User: The target is an archaeal DUF5655 domain-containing protein.

Target sequence: MKNPGHLFLWARLAEIVRDGSAGLPVTVDEPGDLRIETGAGRPFASVRIQLHHVGVYLLPLYYYPYILPSSLESKKSGAATLRFTNEEDAMIGELGTLIERCLSTIGNY

Starting nanobody, numbered sequentially: QLQLVESGGGLVQAGGSMRLSCAASRNFKISEGGWHRQAPGKQRELVAKILLEFTYYADSVKGRFTISRDNTKNTVYLQMNSLKVEDTAVYYCAAGTLYSNNYYWGQGTQVTVSS

Folding the sequences together gives this model.
């Protein structure tokens, strides 16, 4: 775990992702590192503490960039990762919408 | 409207114990619970918070205070042991939900520790 000071931020983000992807296999679930795969064993999502942020990786976002809500565009880093730094960020709850959209794509790849 | 109801404050002698309770009204699922305090002439400070299995404590209360929750009662507790005069303050419950950044506050309860 690179930055334990982000543990509460991670816990909230991880719970949103866990809640939104209920029914998918959880392959890693430890403080600072949540990883979820599809039933076919492909990556779906991860929530991981990094040195200066918590990263939310979403493979569906790589293949279908248009599913990203405009409210979350400022959080995007690269093709498939969102970065969060602040527990009080007003846009954290919008992640739930993105997870629903990601779920709708898993049959296409 | 969602409300937090605090209870358990009052007067206690130094070295004593006290438990504060914070119950959320119906249909309000607490994701993060917390206790803050404000002593006279000081800024409000975070005392303890809980989210899932994770807890945080201010250095001044570590080892003496314990935050916990009872999901069946939708209630967050602060067990305060080995109380000191410097713990005297108004204690505020705070709680948040998972998807909203709205952070709800109780009205506060006075804790007075006498020597």
């Amino acid at each position: 775990m690179k930055n334990p000071g982000h543990l509460f931020l991670w816990a909230r983000l991880a719970e949103i992702v866990r809640d939104g992807s209920a029914g998918l296999p959880v392959t890693v679930d430890e403080p600072g590192d949540l990883r979820i795969e599809t039933g076919a064993g492909r990556p779906f999502a991860s929530v991981r503490i990094q040195l200066h942020h918590v990263g939310v990786y979403l493979l569906p976002l790589y293949y279908y960039p248009y599913i990203l809500p405009s409210s979350l565009e400022s959080k995007k880093s690269g093709a498939a990762t969102l970065r969060f730094t602040n527990e009080e960020d007003a846009m954290i709850g919008e992640l739930g919408t993105l997870i629903e959209r990601c779920l709708s794509t898993i049959g296409n790849y | 409207q969602l409300q937090l109801v605090e209870s358990g404050g009052g007067l206690v002698q130094a070295g004593g114990s006290m438990r504060l309770s914070c119950a959320a009204s119906r249909n309000f699922k607490i994701s993060e619970g917390g206790w803050h305090r404000q002593a006279p002439g000081k800024q409000r400070e975070l005392v303890a918070k809980i989210l899932l299995e994770f807890t945080y404590y201010a250095d001044s209360v570590k080892g003496r205070f314990t935050i916990s929750r009872d999901n069946t009662k939708n209630t967050v507790y602060l067990q305060m042991n080995s109380l000191k005069v410097e713990d005297t303050a108004v204690y505020y419950c705070a709680a948040g939900t998972l998807y909203s950044n709205n952070y709800y506050w109780g009205q506060g309860t006075q804790v007075t520790v006498s020597s």

Expert: All structures and binding effects here are computed, not measured.

User: What does phenylalanine in place of the binder's Tyr99 do?

Expert: This CDR3 tyrosine touches target Ile16 and Gly96 and hydrogen-bonds to Asp19. Computed binding goes down sharply against the starting design, our first reference. The mutant has no reliable placement, which suggests that the hydroxyl helps seat the loop.

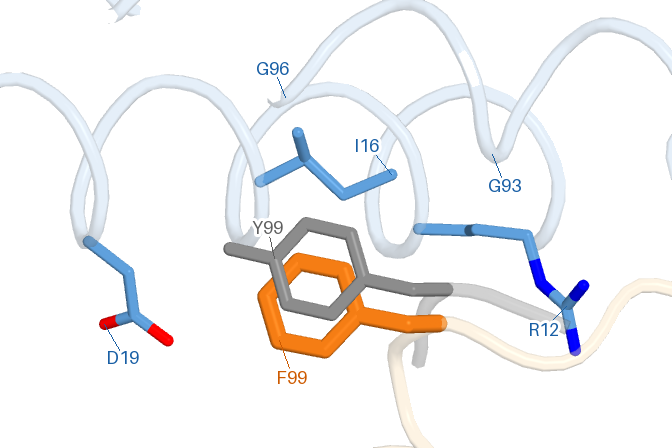
Phenylalanine (orange) in place of Tyr99 (gray), with target residues including Ile16, Asp19 and Gly96 in blue. Here and below, any dashes link polar atoms that lie close in one sampled model; the discussion ignores those that don't recur across predictions.

User: And glutamate in place of Leu98?

Expert: Leu98, also in CDR3, rests against target Glu15 and Ile16, and its backbone hydrogen-bonds to Arg12. Predicted affinity is far lower. The complex is uncertain, but a carboxylate probably sits poorly between acidic and hydrophobic neighbors.

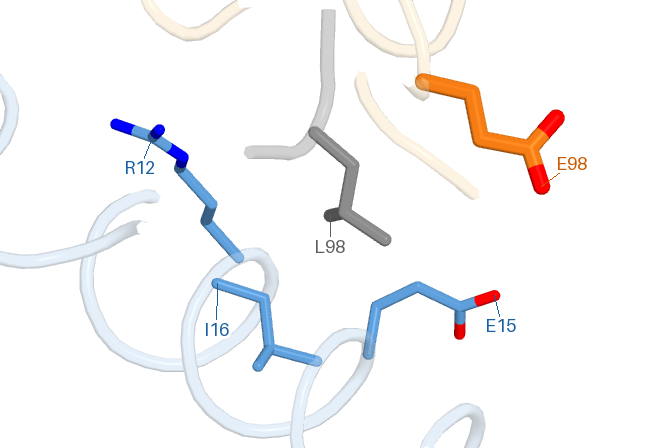
Glutamate in place of Leu98, overlaid on the reference pose beside target Arg12, Glu15 and Ile16.

User: What about alanine in place of Lys49, together with tyrosine in place of Thr97?

Expert: Lys49 in CDR2 touches target Phe8 and forms a salt bridge with Glu87, while Thr97 in CDR3 only grazes target Arg12. The mutant comes out far behind in the prediction, without a dependable pose. The lost bridge or the added bulk could be responsible, and this pairing cannot separate them.

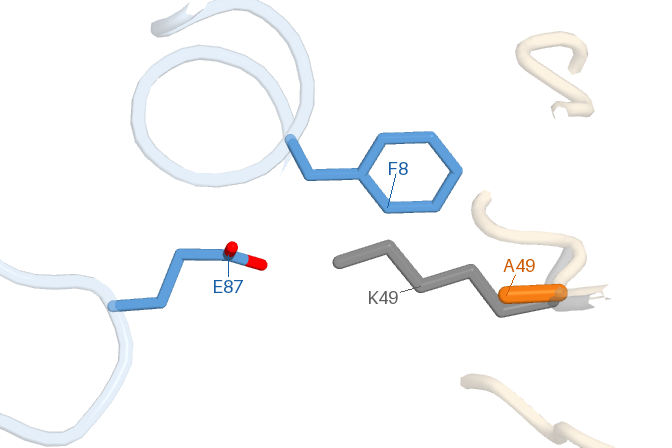
Alanine in place of Lys49, overlaid on the reference pose beside target Phe8 and Glu87.

User: How does tyrosine in place of Phe54 fare?

Expert: This CDR2 ring lies among target Leu7, Phe8, Trp10, Ala11 and Pro31. Computed binding goes up, and the mutant becomes the reference. Tyrosine meets the same hydrophobic residues, so the contacts do not explain the gain.

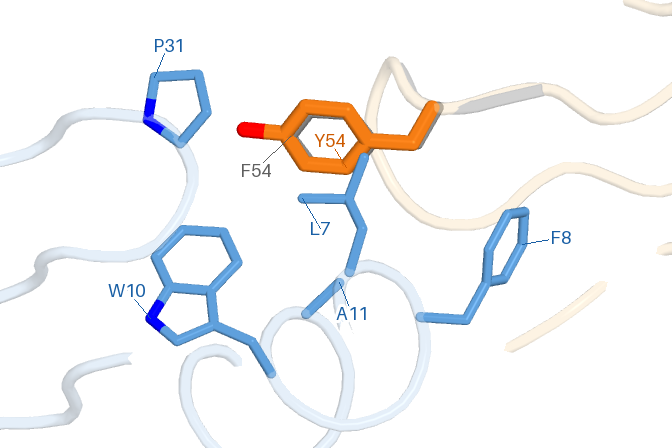
Tyrosine in place of Phe54, with target Leu7, Phe8, Trp10, Ala11 and Pro31.

User: What about asparagine in place of Tyr99?

Expert: The tyrosine spans target Ile16, Gly96 and Asp19. This mutant is expected to be a much weaker binder, and its position is unresolved. Asparagine can form hydrogen bonds but likely lacks the reach and packing surface.

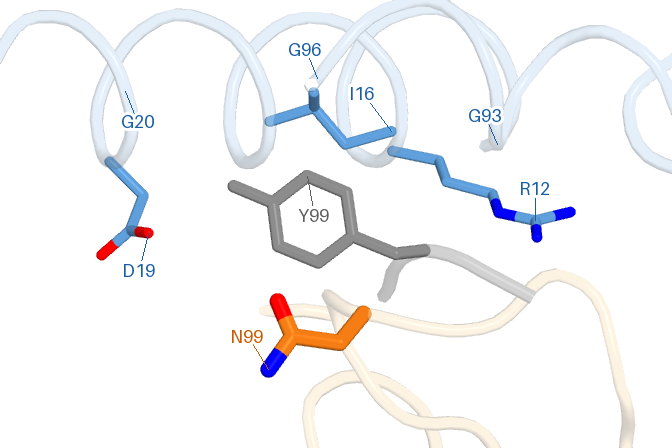
Asparagine in place of Tyr99, near target Ile16, Asp19 and Gly96.

User: And tryptophan in place of Asn101?

Expert: In the reference, this CDR3 asparagine touches target Ala90 and hydrogen-bonds to its backbone. Predicted affinity is lower. No trustworthy pose emerges, perhaps because the indole is too large here.

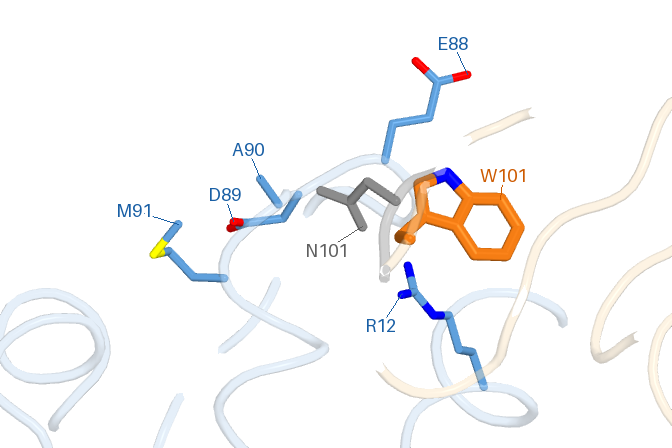
Tryptophan in place of Asn101, near target Arg12, Asp89 and Ala90.

User: What does isoleucine in place of Leu98 do?

Expert: The leucine now touches target Glu15, Ile16 and Asp19, with its backbone bonded to Arg12. Computed binding goes down. Isoleucine keeps all but the Asp19 contact, while binder Tyr56 leaves target Phe8, possibly reflecting a shifted fit.

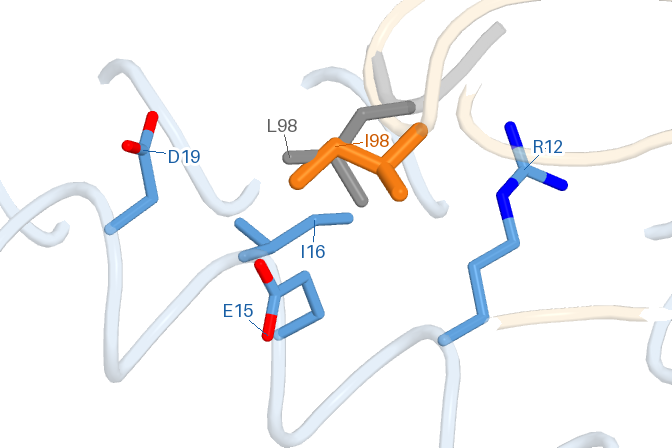
Isoleucine in place of Leu98, with target Arg12, Glu15, Ile16 and Asp19.

User: And valine in place of Leu98?

Expert: Starting from those same leucine contacts, predicted affinity is about unchanged, and leucine stays. Valine keeps the backbone bond and lies against target Arg12, Glu15 and Ile16. Like isoleucine, it branches near the backbone and misses Asp19, so neither feature alone explains isoleucine's result.

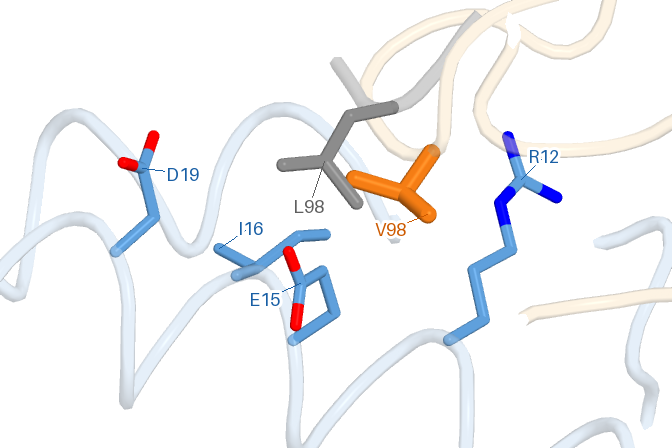
Valine in place of Leu98, with target Arg12, Glu15, Ile16 and Asp19.

User: How about arginine in place of Leu52?

Expert: This CDR2 leucine touches only target Ala11 in the reference. The mutant comes out ahead in the prediction and becomes the reference. Arginine runs alongside target Glu15 and Arg18, and its salt bridge with Glu15 plausibly outweighs repulsion from Arg18. Binder Asn101 also moves its hydrogen bond from the backbone of target Ala90 to that of Glu88.

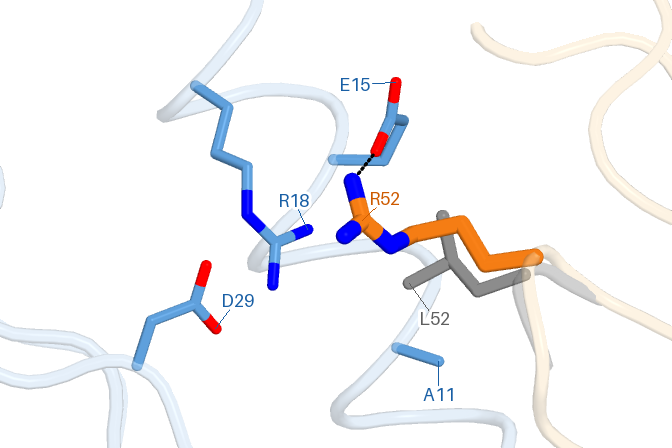
Arginine in place of Leu52, with target Ala11, Glu15 and Arg18.

User: What happens with methionine in place of Arg52?

Expert: The arginine pairs with target Glu15 and touches Arg18. A weaker binder is expected. Methionine reaches only target Ala11, suggesting that a long side chain without the positive charge is not enough.

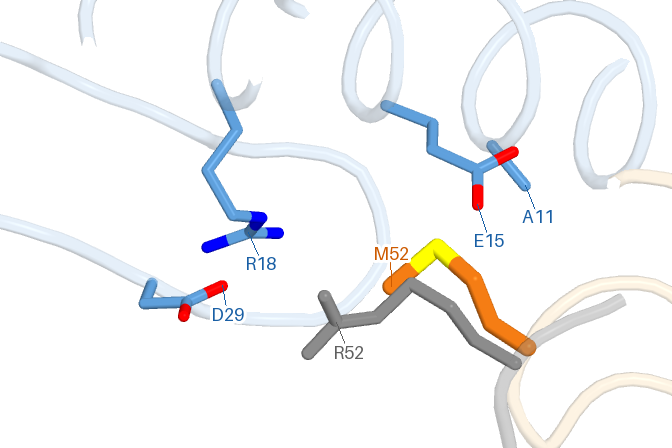
Methionine in place of Arg52, with target Ala11, Glu15 and Arg18.

User: And serine in place of Asn101?

Expert: The asparagine now hydrogen-bonds to target Arg12 and the Glu88 backbone, and touches Ala90. The mutant comes out about level in the prediction and is not carried forward. Serine retains only the Ala90 contact, so those bonds seem to add little.

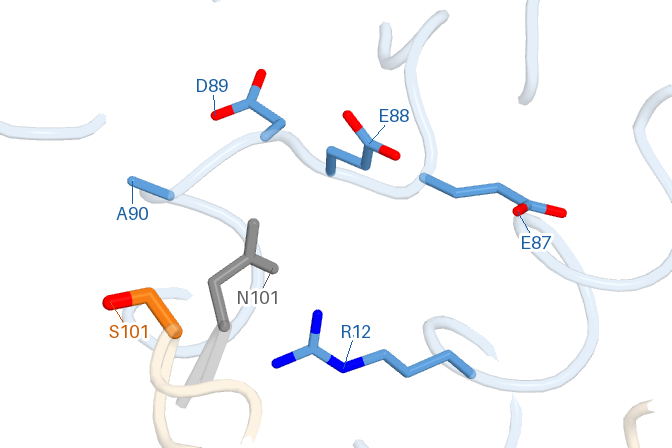
Serine in place of Asn101, near target Arg12, Glu88 and Ala90.

User: What about phenylalanine in place of Ser100, with tryptophan in place of Tyr103?

Expert: Both sit in CDR3, where the serine's backbone bonds to target Arg12 and the tyrosine makes no consistent contact. Predicted affinity is much higher, making this the reference. The phenylalanine covers target Arg12, Glu15 and Ile16, the tryptophan leans on Arg12, and binder Glu32 gains a salt bridge to that arginine. Added burial likely outweighs the loss of hydrogen bonds from binder Leu98 and Tyr99, though neither mutation can be credited alone.

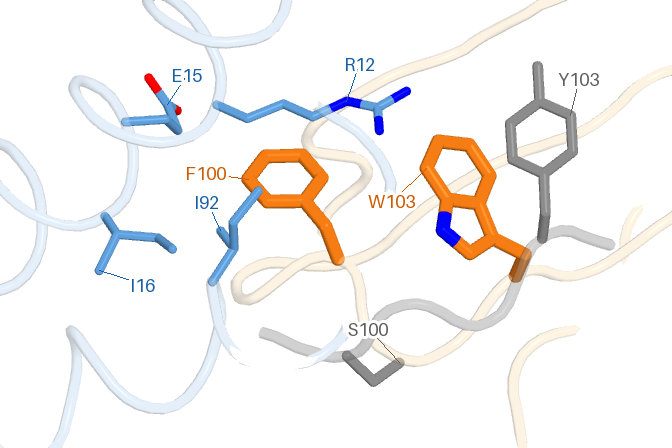
Phenylalanine in place of Ser100 and tryptophan in place of Tyr103, with target Arg12, Glu15 and Ile16.

User: How does arginine in place of Ser31 fare?

Expert: This CDR1 serine has no regular partner on the target. Computed binding goes down. Arginine forms salt bridges with target Glu15 and Asp19, but binder Glu32 loses its bridge to target Arg12, so the rearrangement may cost more than it gains.

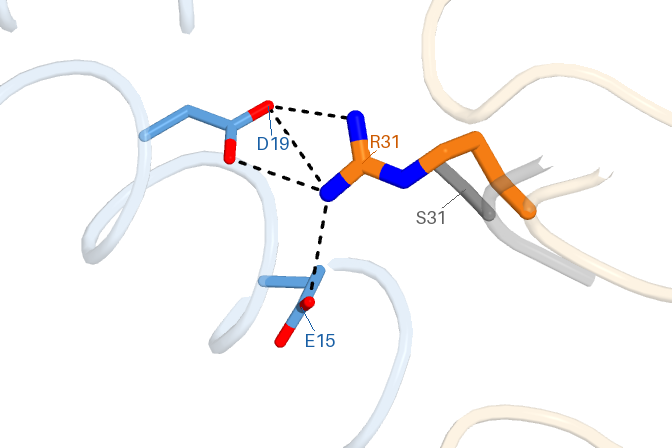
Arginine in place of Ser31, with target Glu15 and Asp19.

User: And proline in place of Thr97?

Expert: The threonine makes no lasting target contact. The mutant falls far behind in the prediction. Proline makes none either, but binder Trp103 loses target Arg12, and binder Leu51 and Phe100 lose target Glu15. Its rigid backbone probably distorts CDR3.

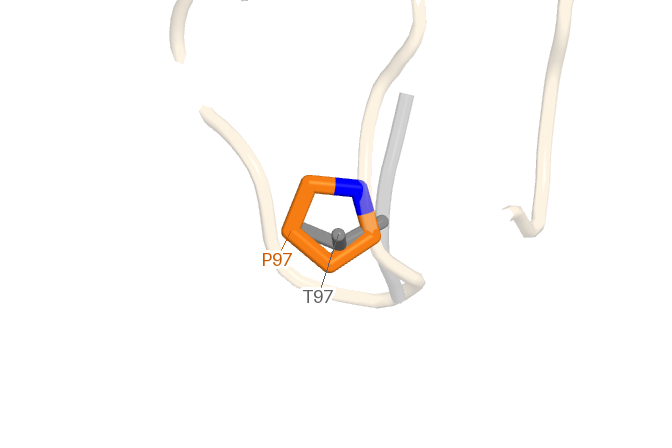
Proline in place of Thr97, with no target residue near enough to show.

User: What does valine in place of Ser31 do?

Expert: Again, the serine has no consistent contact. Computed binding holds about steady, and serine stays. Valine touches target Glu15 while binder Phe100 loses it, perhaps an even trade.

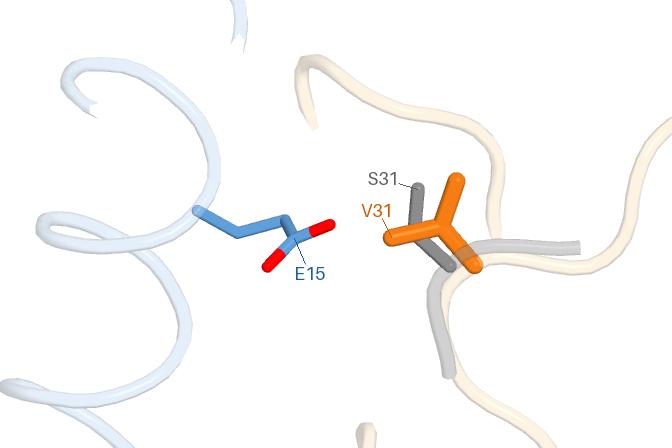
Valine in place of Ser31, with target Glu15.

User: How about glutamate in place of Arg52?

Expert: The arginine still bridges to target Glu15 beside Arg18. Predicted affinity is far lower. Glutamate pairs with Arg18 but faces the like charge of Glu15, which loses contact with binder Leu51 and Phe100. Complementing target Glu15 appears to matter more.

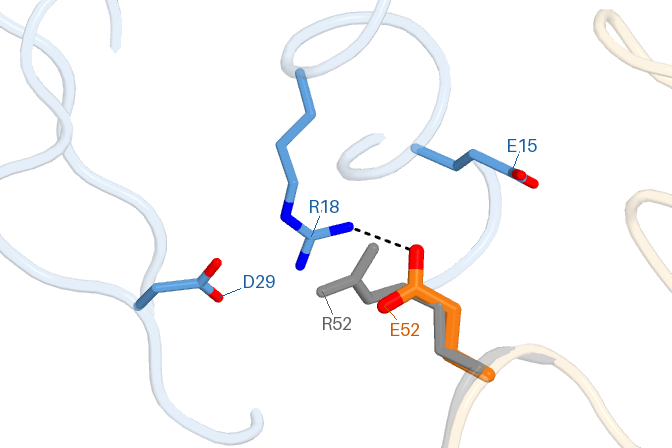
Glutamate in place of Arg52, with target Glu15, Arg18 and Asp29.

User: And tyrosine in place of Lys49?

Expert: The lysine touches target Phe8 and pairs with Glu87, close to positively charged Arg12. This is expected to be a far weaker binder. Its placement is uncertain, but tyrosine, like alanine, cannot form the salt bridge, which is a likely cause.

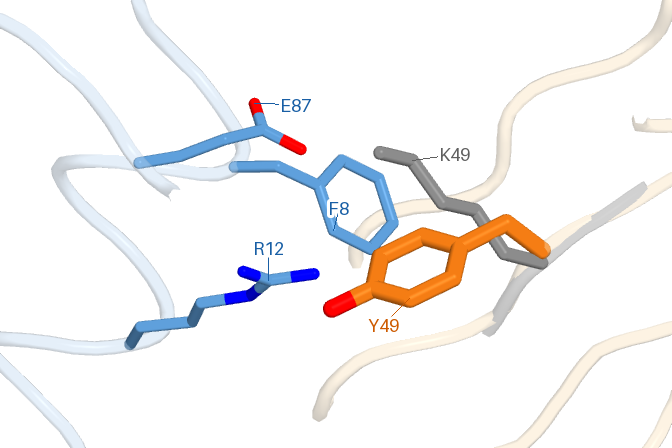
Tyrosine in place of Lys49, overlaid on the reference pose beside target Phe8, Arg12 and Glu87.

User: Which design leads overall?

Expert: The one carrying Arg52, Tyr54, Phe100 and Trp103, whose predicted affinity is far higher than the start's and whose interface is confidently modelled.

Its sequence: QLQLVESGGGLVQAGGSMRLSCAASRNFKISEGGWHRQAPGKQRELVAKILREYTYYADSVKGRFTISRDNTKNTVYLQMNSLKVEDTAVYYCAAGTLYFNNWYWGQGTQVTVSS

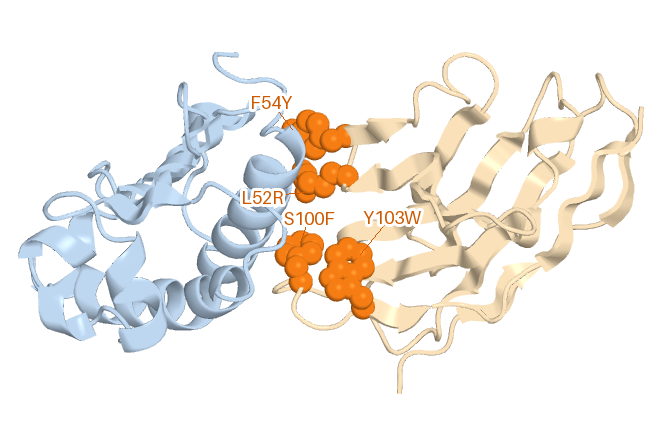
The final complex, with the target pale blue, the binder pale orange and the changed side chains as orange spheres.

User: What does this target want from a binder?

Expert: The predictions favor covering the helical surface from target Leu7 to Asp19 with hydrophobic side chains and well-placed charges. In CDR2, that means tyrosine at 54 against the patch around target Phe8, supported by binder Leu51 and Tyr56, with lysine at 49 for target Glu87 and arginine at 52 for target Glu15. In CDR3, they favor leucine or valine at 98 and tyrosine at 99 over target Ile16, plus phenylalanine at 100 and tryptophan at 103 together around target Arg12, which also pairs with binder Glu32.

They disfavor glutamate at binder positions 52 and 98, isoleucine at 98, proline at 97, tryptophan at 101, and giving up Lys49 or Tyr99. Arginine at 31 is also disfavored despite its salt bridges, so a new contact has to be weighed against those it displaces.